Designing a nanobody against a Bacillota DUF2262 protein

The target is a DUF2262 domain-containing protein from Bacillota: MNFDESLQQYTYEHEGVTFVWDEEPDCDFIDKVELLSKNYQENLNRIINFMLADLKEMYGEVSEEDVKNKLGKPIIDYNQGIVSYCEQTFDDWHLFEFEFLDDQFETLKCFSVNG

The starting binder is a nanobody (VHH): QVQLVESGGGLVQAGGSLRLSCAASGFLSPFYKMGWYRQAPGKQRELVAAITSSGLTTYGDSVKGRFTISRGNAKNTVYLQMNSLSVEDTAVYYCARKDVFAGGRGGFKLIAYWGQGTQVTVSS

Co-folded model of the target and the binder:
């Protein structure tokens, strides 16, 4: 677990998900990350459907499979409850973000395209 | 003080091949997208190929199947192998890198860096 100077946060990668947080994590951190990673993957279809209408508006004909292939690796900010897609390949200019309100990603809000 | 140093451009016959290199140095984010754009006279700059820090690749439609982007072992260098070149590939090729940084109030921002460009000329 290392502090990343570019993100100004501690980073940890688990099974294709990058987690960040503001303070040095304690010993329970790994178990939390593993649970959140599992929940993210199990709920990926819900997450994609949450974003799909906005992505269609911006990029035209977009399928769920397109989103799966083009979102890239997520970065999950544990302290703020934000998921960011800085490696998305829909374009070269933007990053995507949304907020999650629970560890099961059941309540999602505030999808934005920033850049 | 990030620097992108391009090499490998030049003159080549149609049907030939070239390999471009771009080495990045300075204060770099481990989270990035890096690759190549090109601009022919009178045309808009267009994506040629890019690769992300996690290895995800993208290609412009006109180069798919002919060009391949890859990274060196140190991952601060990207290569563009250009095969089956035609006169339509003549352009200035720019290395570009977009790094992820903290956005200040939470979240992230992208900072773009560009090389000076290298000329690729394909003769018939």
């Amino acid at each position: 677990m290392n502090f990343d100077e570019s993100l100004q946060q501690y980073t940890y990668e688990h099974e294709g998900v990058t987690f960040v947080w503001d303070e040095e994590p304690d010993c329970d951190f790994i178990d939390k990350v593993e649970l959140l990673s599992k929940n993210y993957q199990e709920n990926l279809n819900r997450i994609i459907n949450f974003m799909l209408a906005d992505l269609k508006e911006m990029y035209g004909e977009v399928s769920e499979e397109d989103v799966k292939n083009k979102l890239g690796k997520p970065i999950i900010d544990y302290n703020q409850g934000i998921v960011s897609y800085c490696e998305q390949t829909f374009d070269d200019w933007h990053l995507f973000e949304f907020e999650f309100l629970d560890d099961q990603f059941e309540t999602l809000k505030c999808f934005s395209v920033n850049g | 003080q990030v620097q992108l140093v391009e090499s490998g451009g030049g003159l080549v016959q149609a049907g030939g091949s070239l390999r471009l290199s771009c080495a990045a140095s300075g204060f770099l984010s481990p989270f990035y997208k890096m690759g190549w754009y090109r601009q022919a006279p009178g045309k808009q700059r267009e994506l040629v190929a890019a690769i992300t820090s996690s290895g995800l690749t993208t290609y412009g439609d006109s180069v798919k199947g002919r060009f391949t982007i890859s990274r060196g072992n140190a991952k601060n260098t990207v290569y563009l192998q250009m095969n089956s070149l035609s006169v339509e590939d003549t352009a200035v090729y720019y290395c570009a890198r977009k790094d992820v940084f903290a956005g200040g109030r939470g979240g992230f921002k992208l900072i773009a860096y560009w090389g000076q460009g290298t000329q690729v000329t394909v003769s018939s």

The site combines exposed strands and loops. Target L7, T18, I75, S84 and C86 offer a packing surface to the nanobody's CDR1 and CDR3 loops, which also meet target D4, E5 and S6. An acidic target loop running from E87 to H94 touches all three CDRs and the framework.

All structures and outcomes here are predictions from modeled target–binder complexes, not measurements. Numbering is sequential along each chain, without an antibody scheme, and residues belong to the binder unless marked as the target's. Each variant is built from and compared with the working design, the best so far.

1. Q: What happens with F27N and S29L in CDR1, plus S53K in CDR2? A: The variant scores far below the starting design. Originally, F27 lies against target E5 and S6, S29 hydrogen-bonds to target S6, and S53 to target E87. The variant cannot be placed reliably, so its contacts are unknown. Removing an aromatic ring and both hydroxyls plausibly costs more than a lysine gains near an acidic loop.

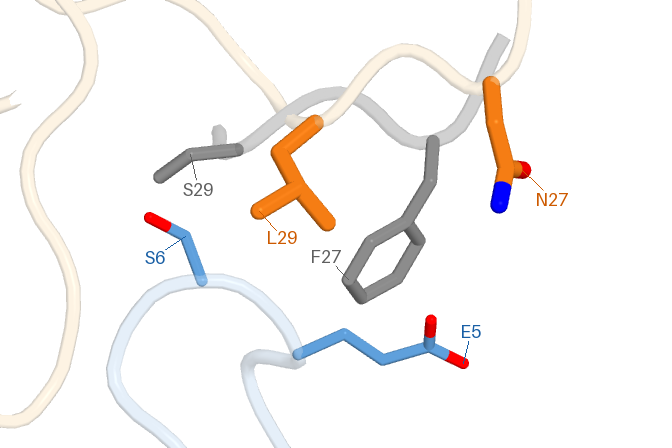
S29L and F27N are shown near target E5 and S6, with old side chains gray, new ones orange and target residues blue. The close-ups each come from a single predicted structure, whose polar contacts are dashed; the text counts only contacts that most of the models share.

2. Q: How do S54N and L56D in CDR2 fare with F101S in CDR3? A: Together they score below the working design, and the pose is uncertain. S54 hydrogen-bonds to target E87 before the change, while L56 rests on target T89 and F101 on target S6. The mutations remove nonpolar bulk and put a negative charge near an acidic loop, either of which could hurt.

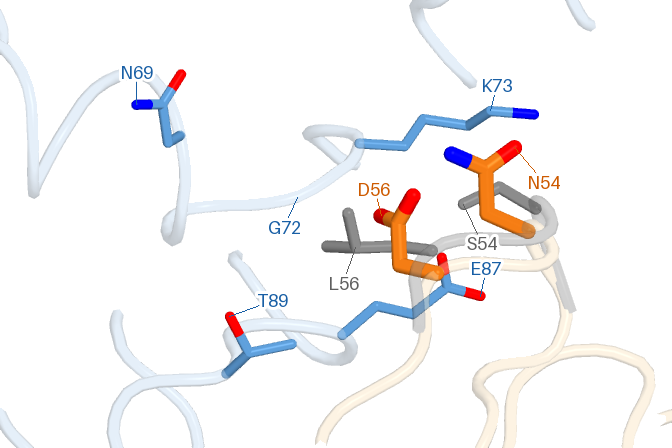
S54N and L56D appear with target N69, G72, K73, E87 and T89.

3. Q: What does Y32D in CDR1 do alone? A: It scores about level with the working design and is not kept. Tyrosine and aspartate both merely graze target E87, suggesting a peripheral position. Elsewhere, hydrogen bonds from S29 to target S6 and from T52 to target E87 disappear, as does Y37's packing on target D92, at no evident net cost.

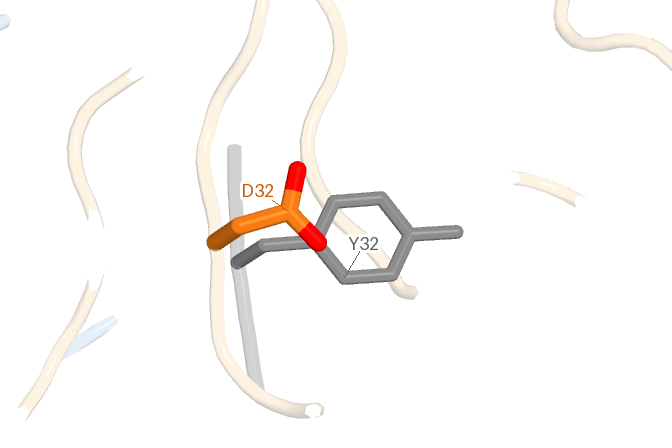
Y32D is shown with no target residue near enough to draw.

4. Q: Where do K33H, S53R and K98H, one in each CDR, leave the design? A: It scores far below the working design. K33 normally hydrogen-bonds to the backbone of target Q88 and D91, S53 bonds to target E87, and K98 lies along target D92 and W93. No dependable pose emerges, but histidines may lack the lysines' reach, and arginine may crowd a spot that suits serine.

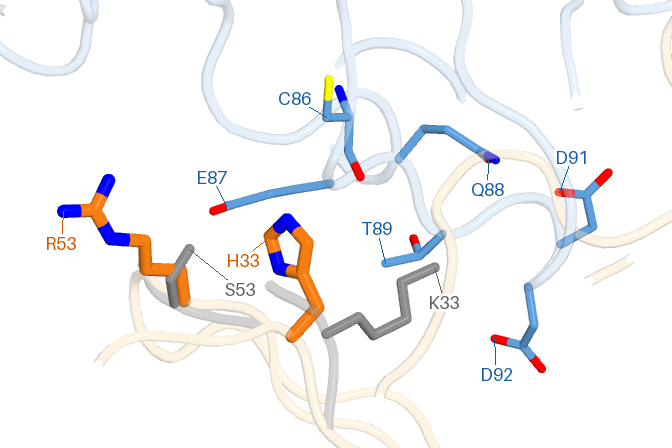
K33H and S53R are laid onto the earlier design's pose beside target C86, E87, Q88, T89, D91 and D92.

5. Q: What follows from K33R in CDR1 with V100P and F108Y in CDR3? A: This variant scores below the working design, with no trustworthy placement. It alters K33's link to the target loop backbone and the residues covering target L7 and C86, V100 and F108. Proline restricts the backbone and might reshape CDR3, but this combination cannot single out a cause.

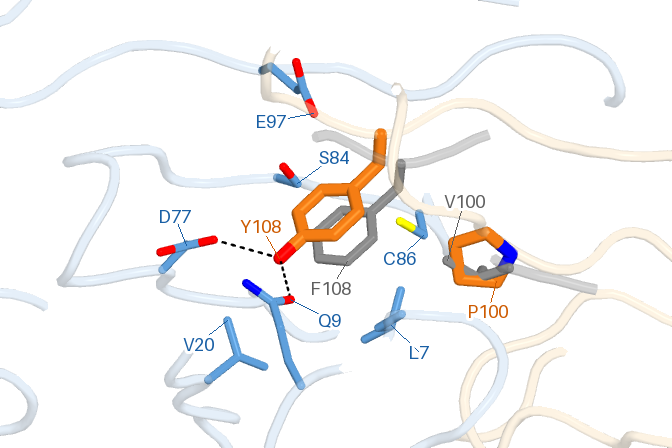
F108Y and V100P are shown among target L7, Q9, V20, D77, S84, C86 and E97.

6. Q: Does R105H in CDR3 change the picture? A: The variant scores about the same, so R105 stays. Arginine only brushes target Q80, and histidine makes no lasting contact. The long, charged side chain seems to contribute little here.

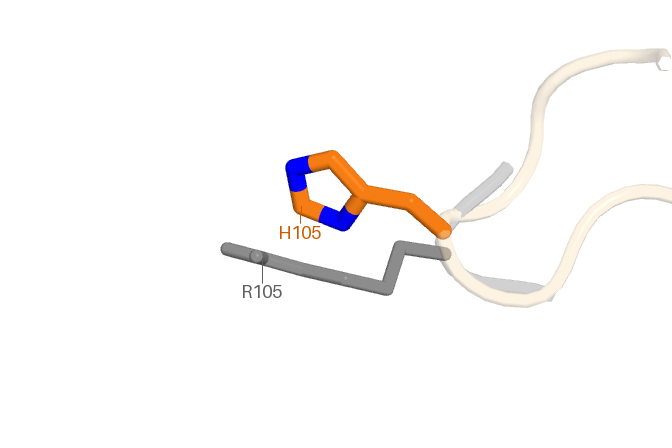
R105H appears without any target residue in drawing range.

7. Q: How does the design respond to F31Y and Y32H in CDR1 with V100Y in CDR3? A: It scores far below the working design. Beforehand, F31 sits against target L7 and T18, V100 meets target L7 and C86, and Y32 skims target E87. The new arrangement is unresolved. Since position 32 tolerates aspartate, suspicion falls more on the added hydroxyls and bulk around nonpolar target L7.

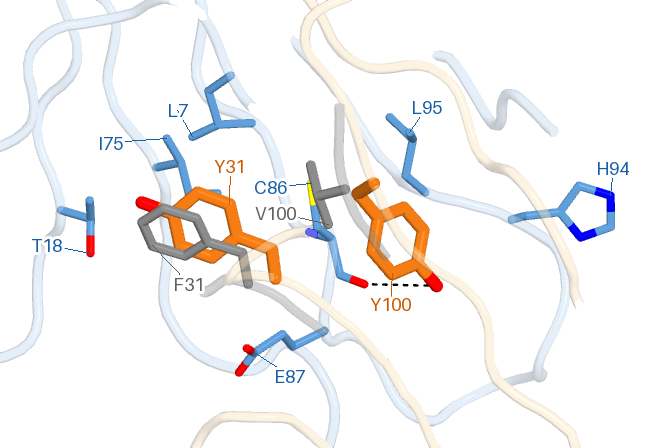
F31Y and V100Y are drawn with target L7, T18, I75, C86, E87, H94 and L95.

8. Q: What comes of S54Y in CDR2 with A102F and F108L in CDR3? A: The result scores far below the working design and has no credible pose. S54 ordinarily bonds to target E87, A102 makes a backbone-to-backbone hydrogen bond with target S6, and F108 covers target L7, I75, S84 and C86. Large rings may not fit where small residues approach so closely, while leucine offers less surface than phenylalanine.

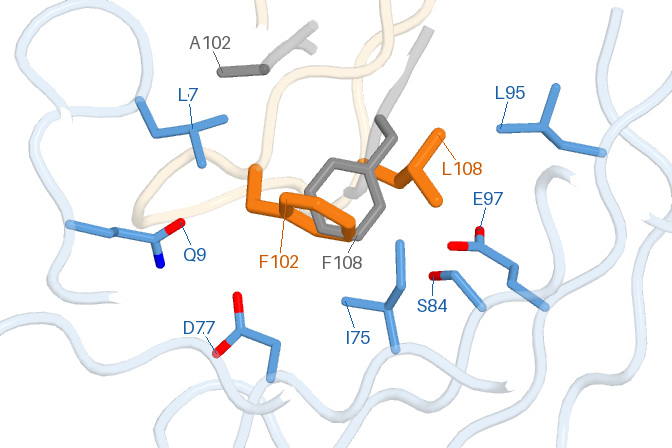
F108L and A102F appear near target L7, Q9, I75, D77, S84, L95 and E97.

9. Q: How do P30S in CDR1, S54L in CDR2 and A102D in CDR3 fare? A: They score far below the working design. In that design, P30 touches target D4, S54 bonds to target E87, and A102 nestles against target L7 and Q8. The variant's contacts cannot be read, but leucine has no hydroxyl to offer, and aspartate may be unwelcome on an acidic target.

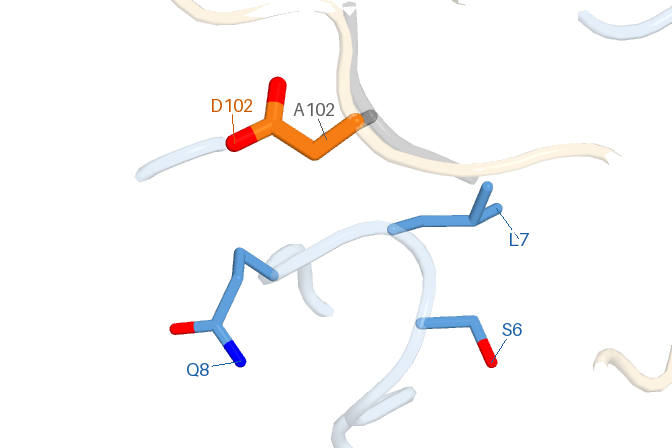
A102D is shown beside target S6, L7 and Q8.

10. Q: What about K33H in CDR1 with K98R and F101S in CDR3? A: This set scores far below the working design, leaving the pose in doubt. It replaces the lysines that engage target Q88, D91, D92 and W93, and removes the ring resting on target S6. K33H and F101S each recur from a losing variant, which makes them suspects, although neither is tested alone.

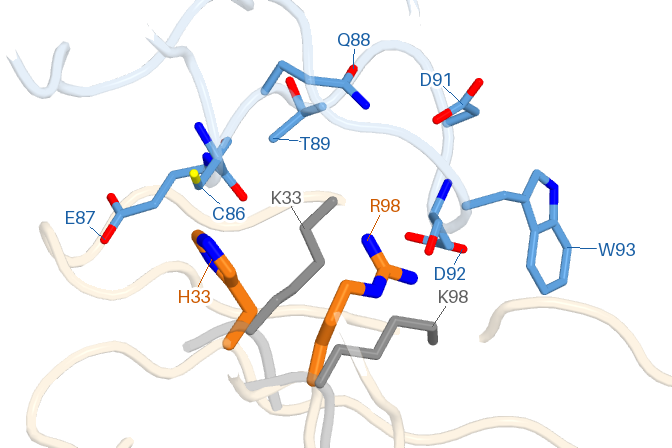
K33H and K98R are overlaid on the earlier design's pose near target C86, E87, Q88, T89, D91, D92 and W93.

11. Q: What is the effect of L110K in CDR3? A: On its own, it scores far below the working design. Leucine lies against target H94, whereas the lysine variant has no reliable placement. The likely lesson is that this spot favors nonpolar contact, even though acidic residues lie nearby.

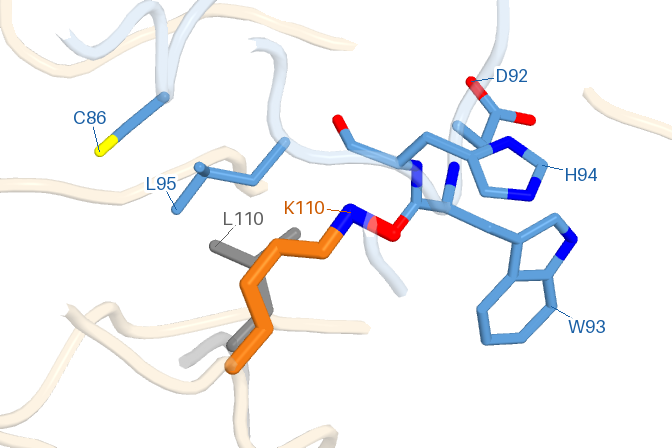
L110K is drawn with target C86, D92, W93, H94 and L95.

12. Q: And L110H at the same position? A: Histidine also scores below the working design, though less severely than lysine. Whether it preserves leucine's contact with target H94 is unknown, because the pose is uncertain. Both replacements are more polar than leucine, supporting the inference that position 110 prefers a hydrophobic side chain.

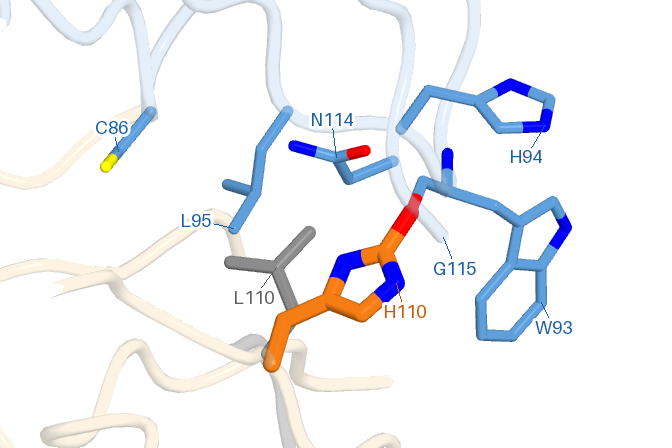
L110H appears with target C86, W93, H94, L95, N114 and G115.

13. Q: What does F108Y in CDR3 do alone? A: It scores above the working design and is carried forward. The ring still covers target L7, I75, S84 and C86, and now also touches and hydrogen-bonds to target Q9. That addition apparently outweighs losing T52's bond to target E87 and T58's contact with target T89. The setback in variant 5 therefore probably arises from its other mutations or from the combination.

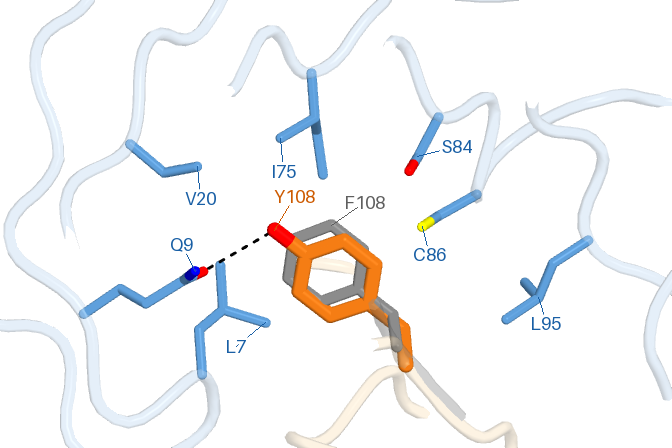
F108Y is shown among target L7, Q9, V20, I75, S84, C86 and L95.

14. Q: How does G107S in CDR3 compare? A: It scores on a par with the working design, and glycine stays. Neither residue holds a steady contact with the target, so the loop seems to accept a small side chain without profiting from it.

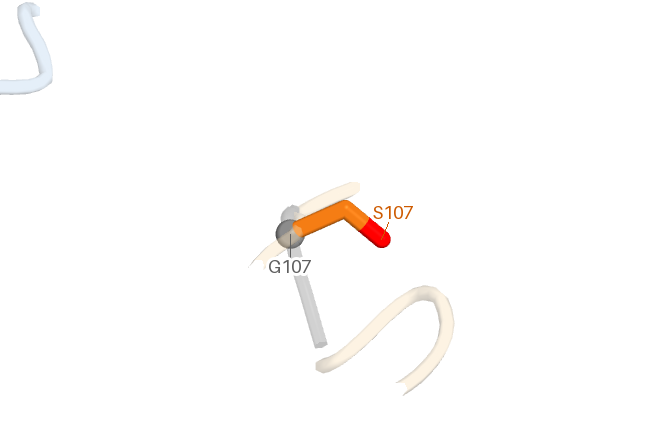
G107S is shown with no target residue close enough to include.

15. Q: What results from P30K in CDR1, L56I in CDR2 and G106R in CDR3? A: The variant scores above the working design and replaces it. The contacts do little to explain this. Packing on target D4 and T89 fades to glancing touches at positions 30 and 56, and R106, like glycine, finds no steady partner, although T58 regains target T89. Added positive charge may complement the acidic target, but no single mutation can take the credit.

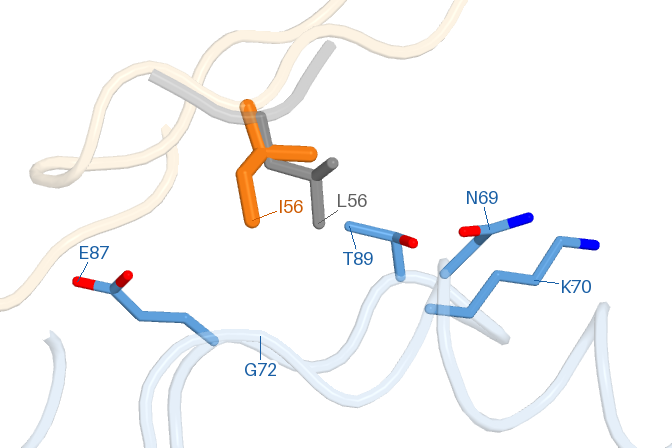
L56I is drawn near target N69, K70, G72, E87 and T89.

16. Q: Where does K30T in CDR1 land when joined by Y108F and K109S in CDR3? A: The combination scores below the working design. T30 gains a hydrogen bond to target D4, T52 and S54 gain bonds to target E87, and position 109 still only grazes target L95. F108 adds a backbone bond to target E97 but loses target Q9 and C86, while L110 leaves target W93. Given variant 13, removing the tyrosine hydroxyl probably contributes, and losing both lysines may too.

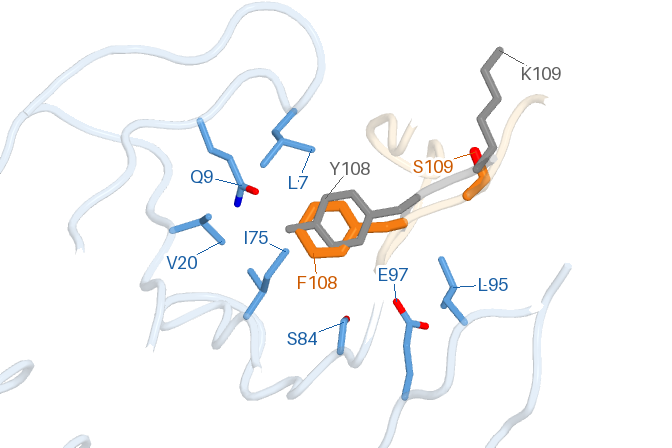
Y108F and K109S appear with target L7, Q9, V20, I75, S84, L95 and E97.

17. Q: What happens with F27L in CDR1? A: Leucine scores below phenylalanine. The ring lies against target E5, whereas leucine keeps no stable contact. Packing also lapses between A102 and target Q8, Y108 and target C86, and L110 and target W93. New contacts from L47 to target D92 and from T52 and S54 to target E87 do not compensate, suggesting that the ring helps seat the binder.

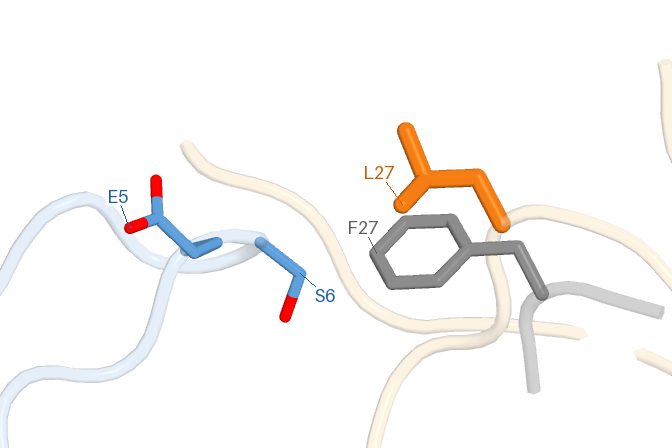
F27L is shown next to target E5 and S6.

18. Q: How do L28V and S29D in CDR1 fare with A102V in CDR3? A: They score far below the working design, without a convincing pose. L28 and S29 only brush target S6 beforehand, while A102 bonds to its backbone and touches target L7 and Q8. Aspartate may be repelled by target D4 and E5, and branched valine may disturb the backbone pairing.

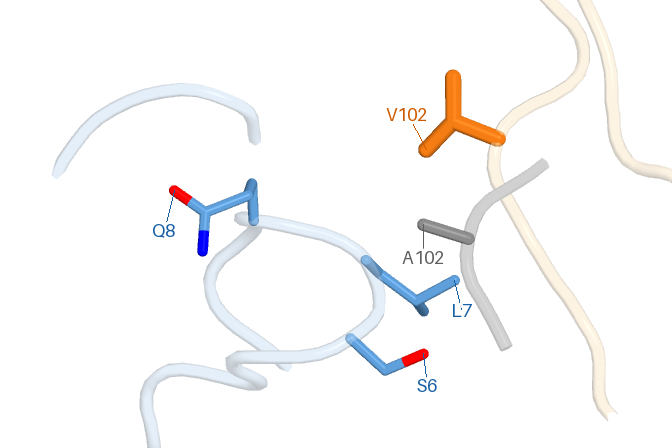
A102V appears beside target S6, L7 and Q8.

19. Q: What comes of K33R in CDR1 with V100L and A102Q in CDR3? A: The variant scores above the working design, and all three are kept. R33 extends lysine's bonding with the backbone of target D91 to that of target C86 and Q88, while packing replaces the salt bridge to target D92. L100 keeps target C86 and reaches target L95. Q102 trades alanine's contacts for hydrogen bonds to target Q80 and the target L7 backbone, plus packing on target Q9. K30, F31 and L47 gain packing on target D4, T11 and D92 respectively, while Y108 loses it on target Q9, I75 and S84. Longer reach plausibly helps, though the mutations' shares cannot be separated.

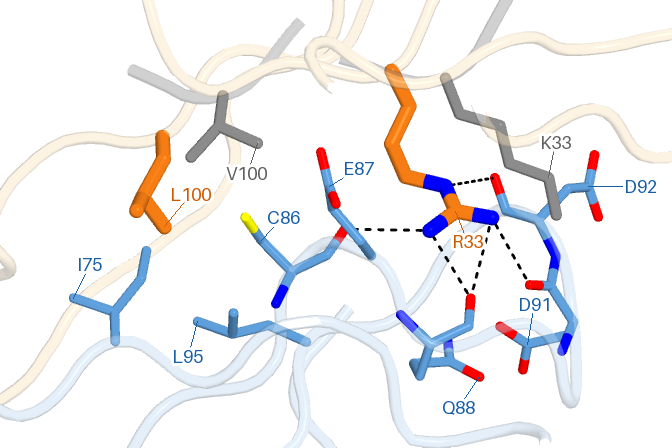
K33R and V100L are drawn with target I75, C86, E87, Q88, D91, D92 and L95.

Variant 19 is the best overall and scores far above the start, with a confidently predicted interface. It carries P30K, K33R, L56I, V100L, A102Q, G106R and F108Y: QVQLVESGGGLVQAGGSLRLSCAASGFLSKFYRMGWYRQAPGKQRELVAAITSSGITTYGDSVKGRFTISRGNAKNTVYLQMNSLSVEDTAVYYCARKDLFQGGRRGYKLIAYWGQGTQVTVSS

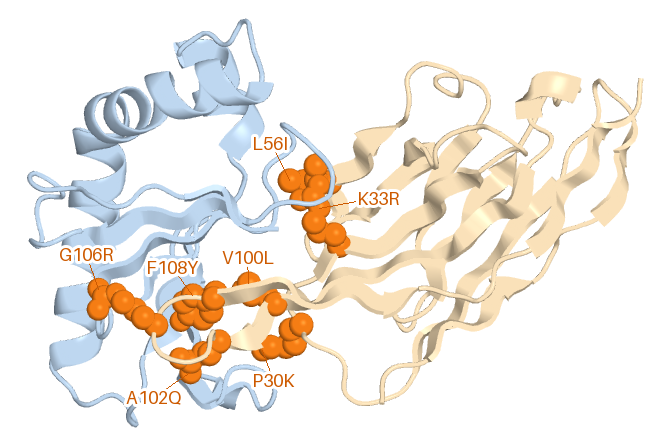
The whole final complex shows the target in pale blue and the binder in pale orange, with side chains that differ from the start as orange spheres.

What, then, does this target want? The predictions most clearly favor three residues tested by single mutations. Tyrosine at 108 combines packing with hydrogen bonding, in the final model to target Q9 and D77. Hydrophobic leucine at 110 ends up against target L95, and aromatic F27 covers target E5 and S6.

Evidence elsewhere comes from combined mutations and modeled contacts. At the acidic target loop, the predictions favor small hydroxyl residues at 52 to 54 around target E87, and long donors, R33 and K98, that reach its backbone. Framework Y37, L47 and W114 support them at target D92 and W93. Nonpolar F31, L100 and F101 supply packing, Q102 offers a flexible, neutral hydrogen-bonding side chain, and R106 forms a salt bridge with target E99 in the final model.

The predictions disfavor lysine or histidine at 110 and leucine at 27. Less certainly, they disfavor larger residues at 53 and 54, histidine at 33, proline or tyrosine at 100, serine at 101, phenylalanine or valine at 102, and aspartate at 29, 56 or 102. The single mutations at 32, 105 and 107 make little difference. Positive charge appears useful on this acidic target only where it spares the key nonpolar contacts and the small hydrogen-bond donors.